# Fitting a nanobody to a tryptophan and leucine patch on a DUF6922 protein

A helical tryptophan, with leucines nearby and a loop arginine just before it in the chain, was the landmark of this site. The target was a DUF6922 domain-containing protein from the Patescibacteria group, possibly just one domain of it, and the binder was a 121-residue nanobody. All structures and binding effects described here were predicted by computation, not measured.

Target sequence: MLPASLRPLFWSYEFEKLNLEKDGPLIIRQVINYGRWEDWKWLLKNYGRGKVKKTIQATPASGFRPQALKLITLLLGAAEPKYASRSTR

Starting nanobody: QVQLVESGGGLVQAGGSLRLSCTASGYTISNYIVAWYRQAPGKERELVAAILDDGDTAYADSVKGRFTISRDNTKNTVSLQMDSLKPEDTAVYYCNAFRFGRGPEGEYNFWGQGTQVTVSS

Predicted complex (target, then binder):
């Protein structure tokens, strides 16, 4: 069962029905996109760096807020997912 | 409202050092993630170093061991010590203060105007 402190990150879901194992990818995405550093520390402790990294790599980069993605990938030491679109500069 | 002022940029020879500073006014940055980004001509802006609100730090692989980010909350300042500079470190360096809001809104995201760092070979 998710810590009650995470409820604000899941405003569009039934929080009490979220399952740590079954809903892992959703939980990882929501915490990365909408959590603070303390929530990110919980995420890394609960899932481990490897699972979080794997989930990020399996998600299109457009599924993340750009600054959140840049920061989490720096913290994990991972390469950022490649974008299909070209930079205009 | 947060205003960020960068200082410390300039011209330096390869192997030299510079210390960048980012000072906030109008709000305390102790609750913010503070980061340095850089952008070289023709390249995308890249995240170089970050210091988190609890003091943890992270660095891009290209600068590890050479750059050190630090925070002085009594002066509302974050610094980037840059040692062993290389020509590829040449870029405009930007200070960013960023705080996630919990939930669908409520983030704060402030940028400085940038300071030029030029490393000659």
């Amino acid at each position: 069962m998710l810590p009650a402190s995470l409820r604000p990150l899941f405003w569009s879901y039934e929080f009490e029905k979220l399952n740590l194992e079954k809903d892992g990818p959703l939980i990882i995405r929501q915490v990365i996109n909408y959590g603070r550093w303390e929530d990110w520390k919980w995420l890394l402790k609960n899932y481990g760096r490897g699972k979080v990294k794997k989930t990020i790599q399996a998600t299109p980069a457009s599924g993340f807020r750009p600054q959140a993605l840049k920061l989490i990938t720096l913290l994990l030491g991972a390469a950022e997912p490649k974008y299909a679109s070209r930079s205009t500069r | 409202q947060v205003q960020l002022v960068e200082s410390g940029g300039g011209l330096v020879q390869a192997g030299g050092s510079l210390r960048l500073s980012c000072t906030a006014s109008g709000y305390t940055i102790s609750n913010y993630i503070v980061a340095w980004y850089r952008q070289a001509p023709g390249k995308e802006r890249e995240l170089v170093a970050a210091i988190l609100d609890d003091g943890d730090t992270a660095y891009a692989d290209s600068v590890k061991g050479r750059f050190t980010i630090s925070r002085d909350n009594t002066k509302n300042t974050v610094s980037l010590q840059m040692d062993s500079l290389k020509p590829e470190d040449t870029a405009v360096y930007y200070c960013n203060a960023f705080r996630f809001g919990r939930g669908p809104e409520g983030e704060y995201n402030f940028w400085g105007q940038g300071t030029q760092v030029t490393v000659s070979s």

Numbering runs sequentially along each chain and follows no antibody scheme. Every mutation was in the nanobody, and each variant was built on and compared with the template, meaning the best design up to that point.

## The hydrophobic patch and its neighbors

L52F changed a CDR2 leucine that rested against the target's W37 and L75. Predicted affinity was higher, and the variant became the template. The phenylalanine kept those partners and also reached target W40, while binder D53 settled against W37. A flat, nonpolar ring probably covered this aromatic patch more fully than leucine had.

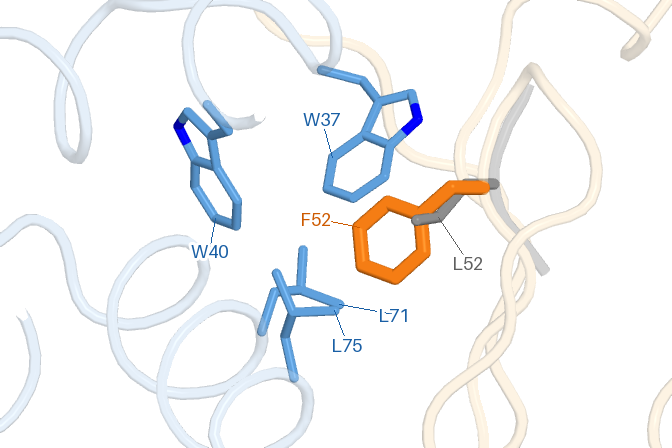
L52F beside target W37, W40, L71 and L75, with the old side chain in gray, the new one in orange and target residues in blue. Each close-up shows one of several predicted models, with close polar atoms joined by dashes; some don't hold up in repeat predictions, and the text doesn't count them.

F52I replaced that ring, which lay against target W37, W40 and L75, with a branched aliphatic side chain. The modelled interaction got weaker, so F52 stayed. Isoleucine fell short of W40, binder D53 and D54 stopped leaning on W37, and D54 lost its salt bridge to target K41. Branching close to the backbone may have unsettled the loop.

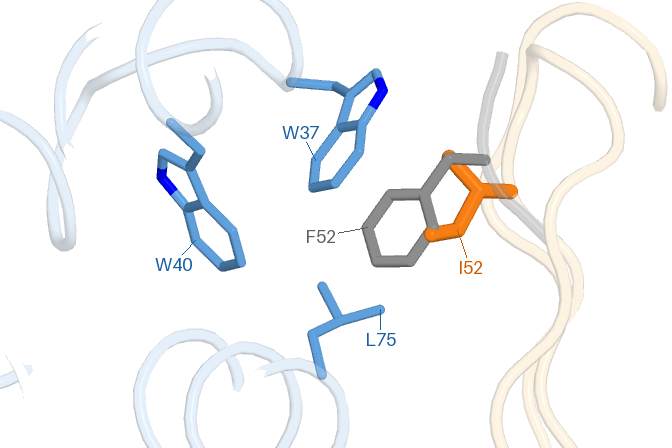
F52I with target W37, W40 and L75.

A58Y enlarged a CDR2 alanine that touched the target's L74 and L75. It was predicted to be harmful and was dropped. Tyrosine met the same leucines without finding new partners, and over in CDR3, binder F100 lost its backbone hydrogen bond to target R36. The polar hydroxyl may have suited this greasy surface poorly, though the contacts did not establish that.

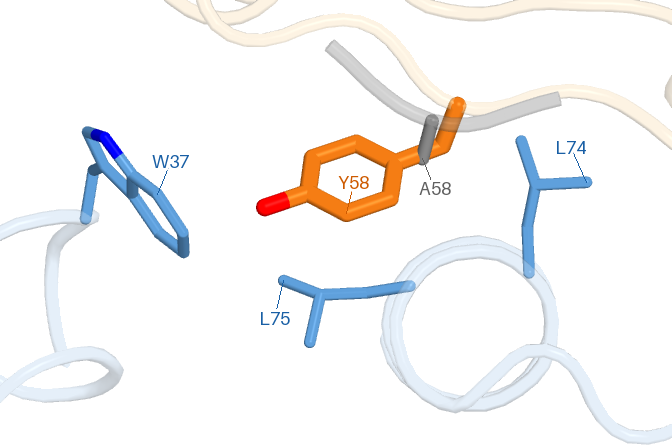
A58Y with target W37, L74 and L75.

F52R put a positive charge where phenylalanine met the target's W37, W40 and L75. Predicted affinity was far lower, and the template was retained. No reliable binding arrangement emerged, so there were no new contacts to interpret. A plausible cause was the cost of stripping water from a charged group among nonpolar side chains.

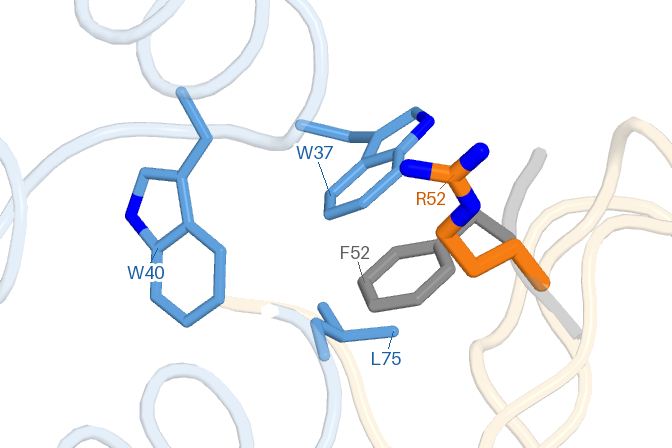
F52R with target W37, W40 and L75.

In CDR3, F98P replaced a phenylalanine lying against target Q67 and L71. This weakened the modelled interaction and was not kept. Proline only grazed L71, while binder F100 lost both its contact with target G35 and its backbone hydrogen bond to R36. Since proline restricts the backbone and has no amide hydrogen, it probably displaced the following stretch of loop.

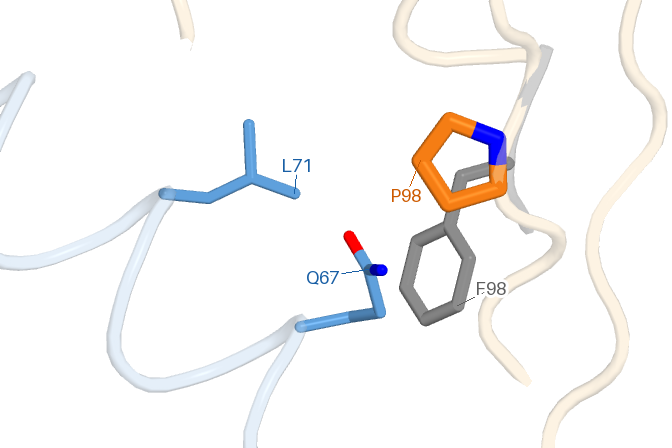
F98P with target Q67 and L71.

D56I exchanged a CDR2 aspartate that sat against target W37 for isoleucine. The mutation was predicted to be helpful and joined L52F in the template. W37 remained the residue's partner, so the difference was probably chemical. A carboxylate pays to give up water beside an indole ring, whereas a hydrocarbon side chain benefits from being covered.

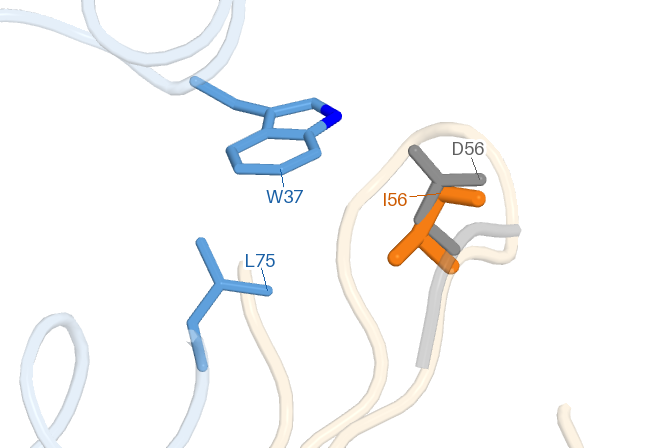
D56I with target W37 and L75.

## Around R36 and W37

F100G removed a CDR3 ring that touched the target's G35, R36, W40 and A68, at a position whose backbone hydrogen-bonded to R36. The modelled interaction got stronger, and the glycine was carried forward. That hydrogen bond survived, although the one between binder G103 and target Y34 did not. Binder I33 now reached W40, F98 reached A68, and R99 lay against R36. The ring had perhaps been a wedge that kept its neighbors from closing in, despite its own extensive contacts.

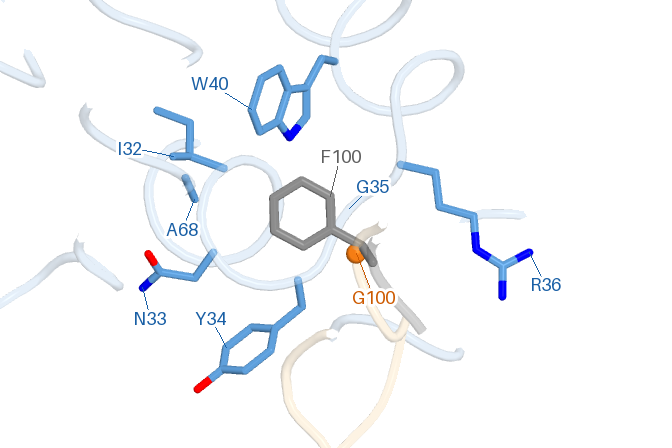
F100G with target I32, N33, Y34, G35, R36, W40 and A68.

On this new template, F52A cut back the ring that touched target W37, W40 and L75. Predicted affinity was about the same, and F52 was retained. Alanine reached only W37, but binder I33 picked up W37 and L75, and binder A50 also met L75. These neighbors apparently compensated, suggesting that the patch needed nonpolar cover but that other residues could supply it.

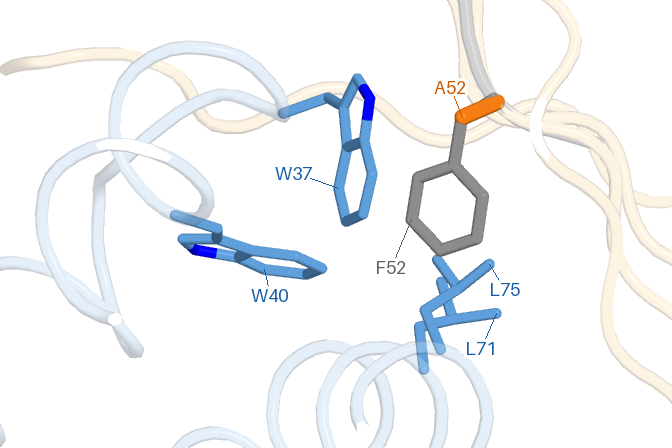
F52A with target W37, W40, L71 and L75.

G106A added a methyl group to a CDR3 glycine that only brushed the target's N33, Y34 and R65. It was predicted to be harmless but offered no clear gain, so it was left out. Alanine made firmer contact with Y34 and R65. There seemed to be room for a small side chain, with little reward for filling it.

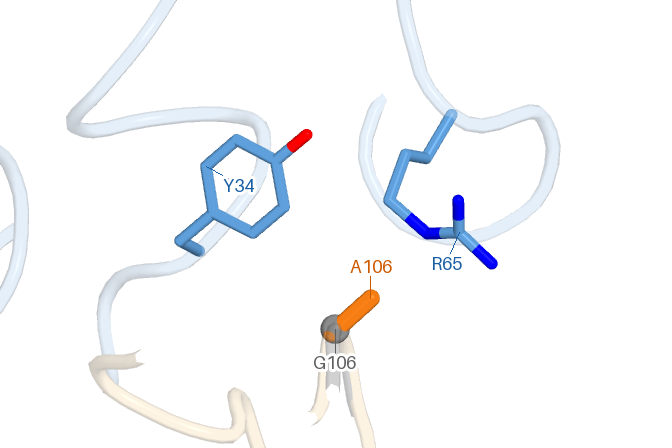
G106A with target Y34 and R65.

D53S shortened and neutralized a CDR2 aspartate resting on target W37. The modelled interaction held steady, and the template did not change. Serine merely skimmed target W37 and E38, and binder G100 lost its backbone hydrogen bond to R36. Neither the aspartate's contact nor that bond appeared essential on this template.

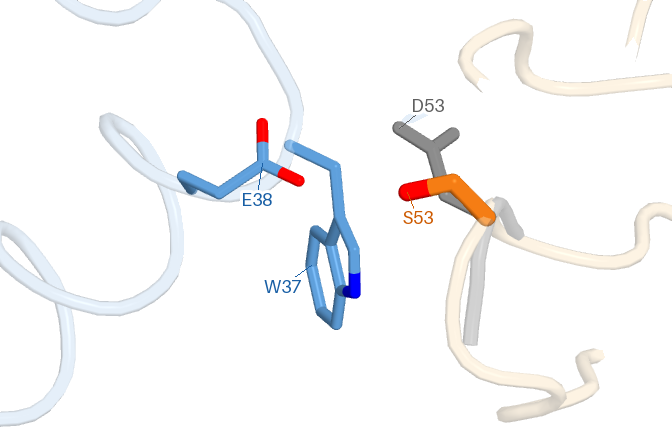
D53S with target W37 and E38.

D54F replaced the next aspartate, which lay against target W37, hydrogen-bonded to it and formed a salt bridge with K41. Predicted affinity barely moved, and the mutation was not adopted. The ring found no lasting partner, but binder D53 took over both polar interactions, which probably cushioned the loss. Binder F52 also gained contact with target L71, while the bond from G100 to R36 disappeared.

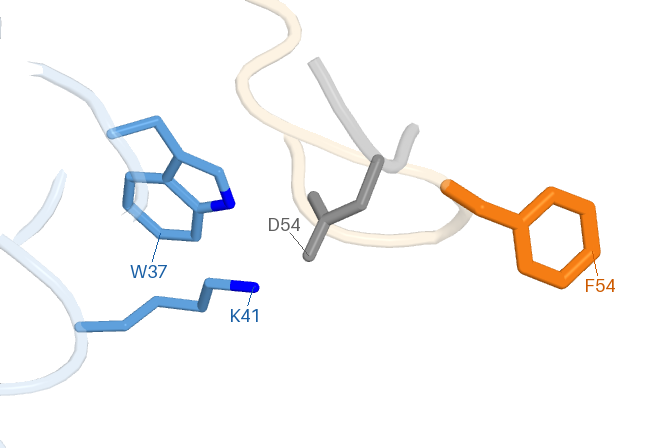
D54F with target W37 and K41.

## The leucine face, Q67 and the adjoining loop

A58F placed a ring on the alanine that, in this template, touched target L74. The result was predicted to be neutral, so A58 stayed. Phenylalanine spread across the target's L74, L75, A78 and P81, but binder N96 and N109 lost their hydrogen bonds to Q67. The gain on one side may have offset the loss on the other. Tyrosine had been tried on an earlier template, so its poorer showing could not be pinned on the hydroxyl alone.

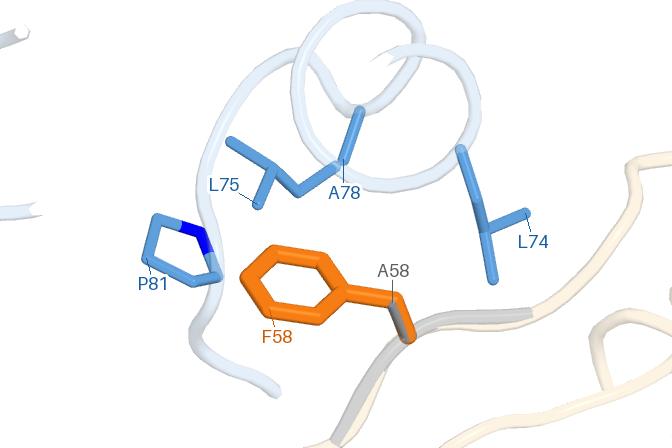
A58F with target L74, L75, A78 and P81, the old binder laid onto the new pose.

F98I swapped out the CDR3 ring that now lay against target Q67, A68 and L71. There was no appreciable change in predicted affinity, and F98 was kept. Isoleucine held only Q67, while binder E107 drew closer to target R65. The ring thus looked dispensable, consistent with proline's earlier penalty having come from the backbone.

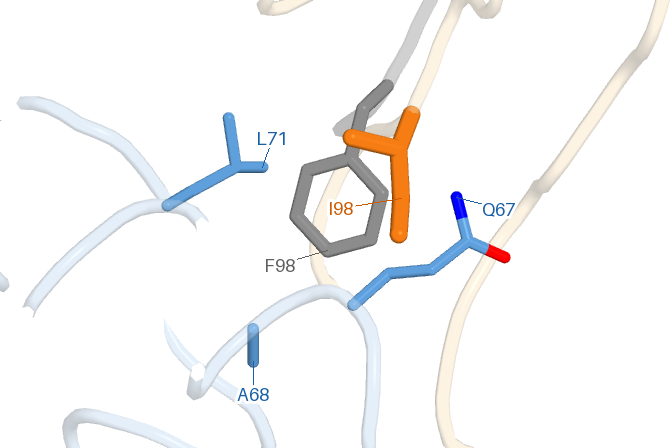
F98I with target Q67, A68 and L71.

R99P removed a CDR3 arginine that lay against target R36, positive charge beside positive charge. The modelled interaction got much weaker, and the variant was discarded. Proline scarcely reached R36. Binder N96 lost its hydrogen bond to Q67, R102 its backbone bond to Y34, and E107 its salt bridge to R65, although G103 regained a backbone bond to Y34. Such scattered losses suggested a distorted loop, outweighing any relief from charge repulsion.

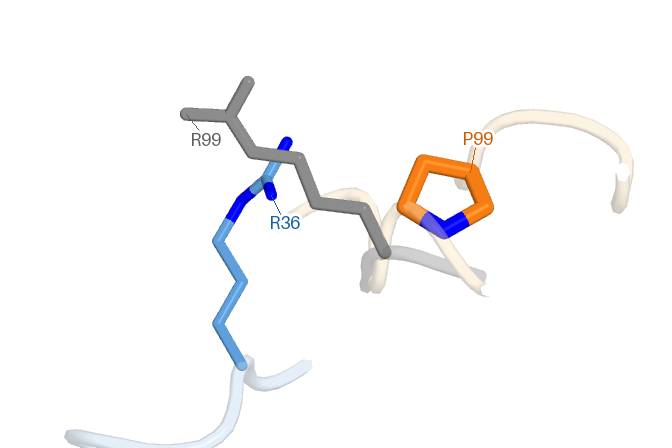
R99P with target R36.

F52Y added a hydroxyl to the ring that sat among the target's W37, W40 and L75. This was predicted to be harmless, with no advantage that would change the template. Tyrosine kept W37 and L75, gave up W40, and hydrogen-bonded to the backbone of target L71 and L75. An uncharged polar group was seemingly tolerable here when it had bonding partners.

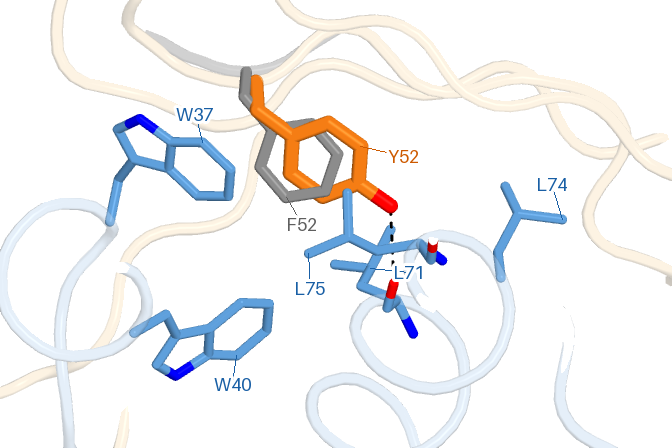
F52Y with target W37, W40, L71, L74 and L75.

F52E brought a negative charge to the same contact with target W37, W40 and L75. Predicted affinity was far lower, so phenylalanine remained. Glutamate still touched W37 and L75 but missed W40. Binder D54 lost its hold on W37 and K41, with D53 taking over the polar bonds and I33 reaching W37. Together with the arginine variant, this suggested that burying either charge here was costly.

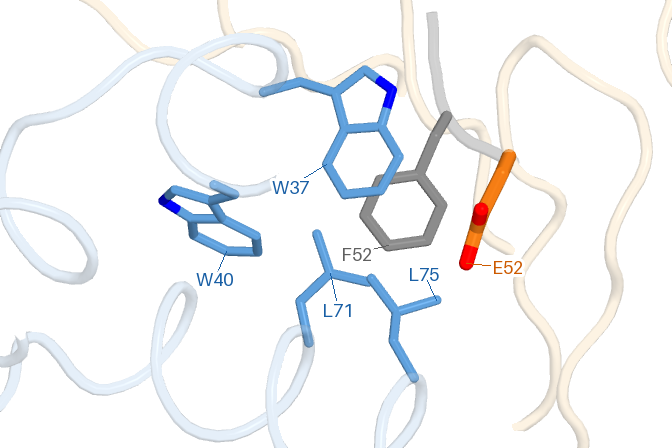
F52E with target W37, W40, L71 and L75.

## R65, K41 and the framework side

E107D shortened the CDR3 glutamate that formed a salt bridge with target R65. The modelled interaction was essentially unchanged, and E107 stayed in the template. Aspartate made the same bridge, probably because the long, flexible arginine could accommodate either length of acid.

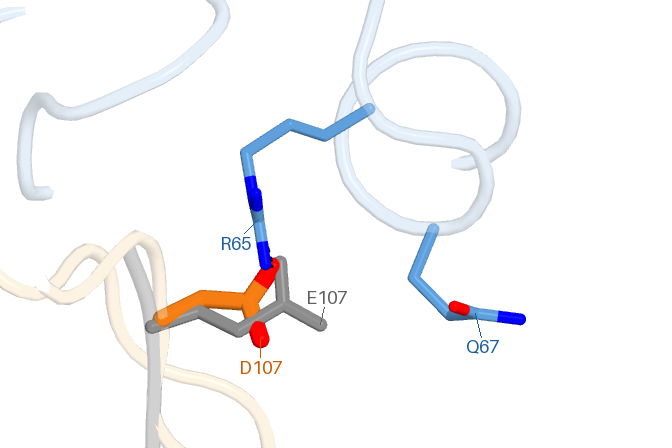
E107D with target R65 and Q67.

D54Y put tyrosine in place of the aspartate that touched and hydrogen-bonded to target W37 and paired with K41. Predicted affinity stayed level, and the variant was set aside. Like phenylalanine, tyrosine made no persistent contact with the target. Binder D53 again assumed the polar bonds and F52 reached L71, suggesting that either aspartate could serve this edge of the site.

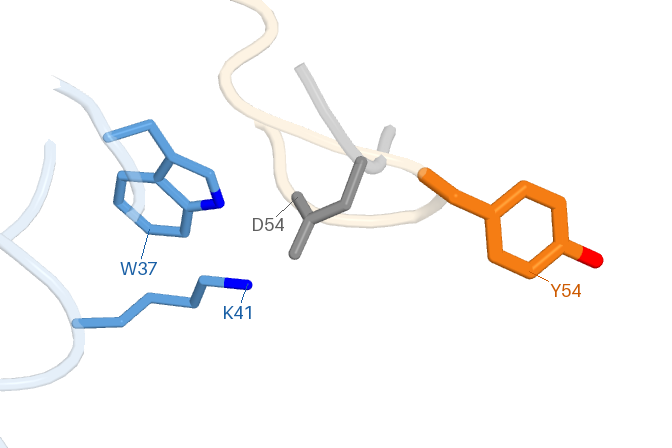
D54Y with target W37 and K41.

A50R introduced a long, charged side chain at the base of CDR2, where alanine had only lightly touched target L71 and L74. It was predicted to be very harmful and was not carried forward. Arginine hydrogen-bonded to the backbone of L71, but binder L47 came away from target K70, I56 from W37, and A58 from L74. Its bulk and charge likely pried the nonpolar surfaces apart.

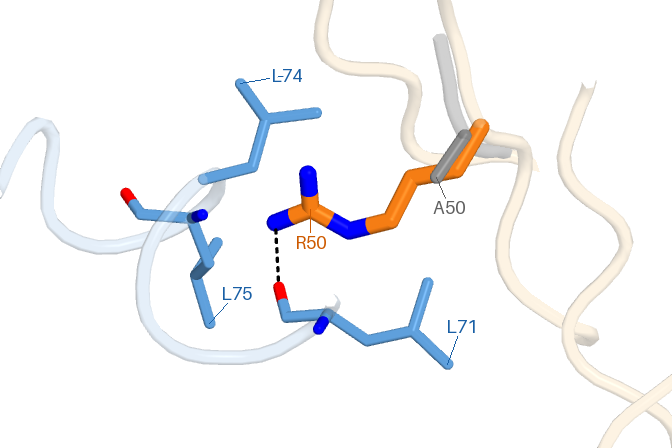
A50R with target L71, L74 and L75.

## What this target wants from a binder

The best design overall carried L52F+D56I+F100G, and its predicted affinity was far higher than that of the starting nanobody, with a confidently modelled interface.

Final nanobody: QVQLVESGGGLVQAGGSLRLSCTASGYTISNYIVAWYRQAPGKERELVAAIFDDGITAYADSVKGRFTISRDNTKNTVSLQMDSLKPEDTAVYYCNAFRGGRGPEGEYNFWGQGTQVTVSS

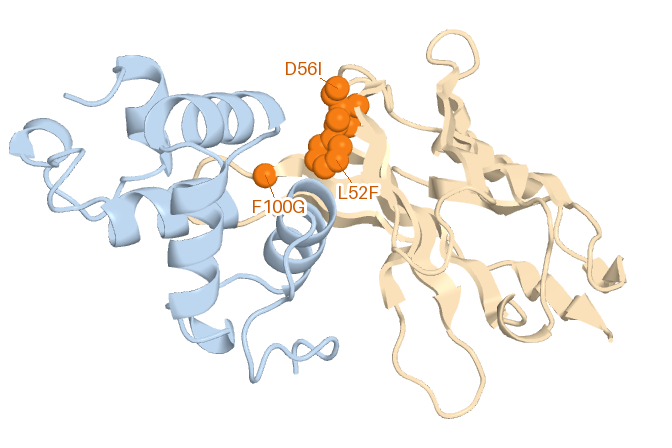
The whole final complex, with the target in pale blue, the binder in pale orange and side chains that differ from the start as orange spheres.

The predictions favored nonpolar cover over the target's W37, W40, L71, L74 and L75, supplied by binder I33, L47, F52, I56, A58 and F98. Phenylalanine suited position 52, although tyrosine and alanine matched it on the later template. Isoleucine was preferred to aspartate at 56. Alanine sufficed at 50 and 58, where none of the larger side chains tried brought a predicted gain.

In CDR3, the predictions favored glycine at 100, apparently letting the loop lie close to target R36. Polar contacts surrounded the hydrophobic patch in the final model: binder D54 paired with target K41, R102 with D39, and E107 with R65, while N96 and N109 hydrogen-bonded to Q67. Either acid served at 107, and D53 could stand in for D54. Positions 96, 102 and 109 were never mutated, so their individual contributions remained untested.

The predictions argued against either charge or isoleucine at 52, arginine at 50, tyrosine at 58, and proline at 98 or 99. Overall, they favored keeping charges at the rim and choosing side chains that left their neighbors free to settle against the target.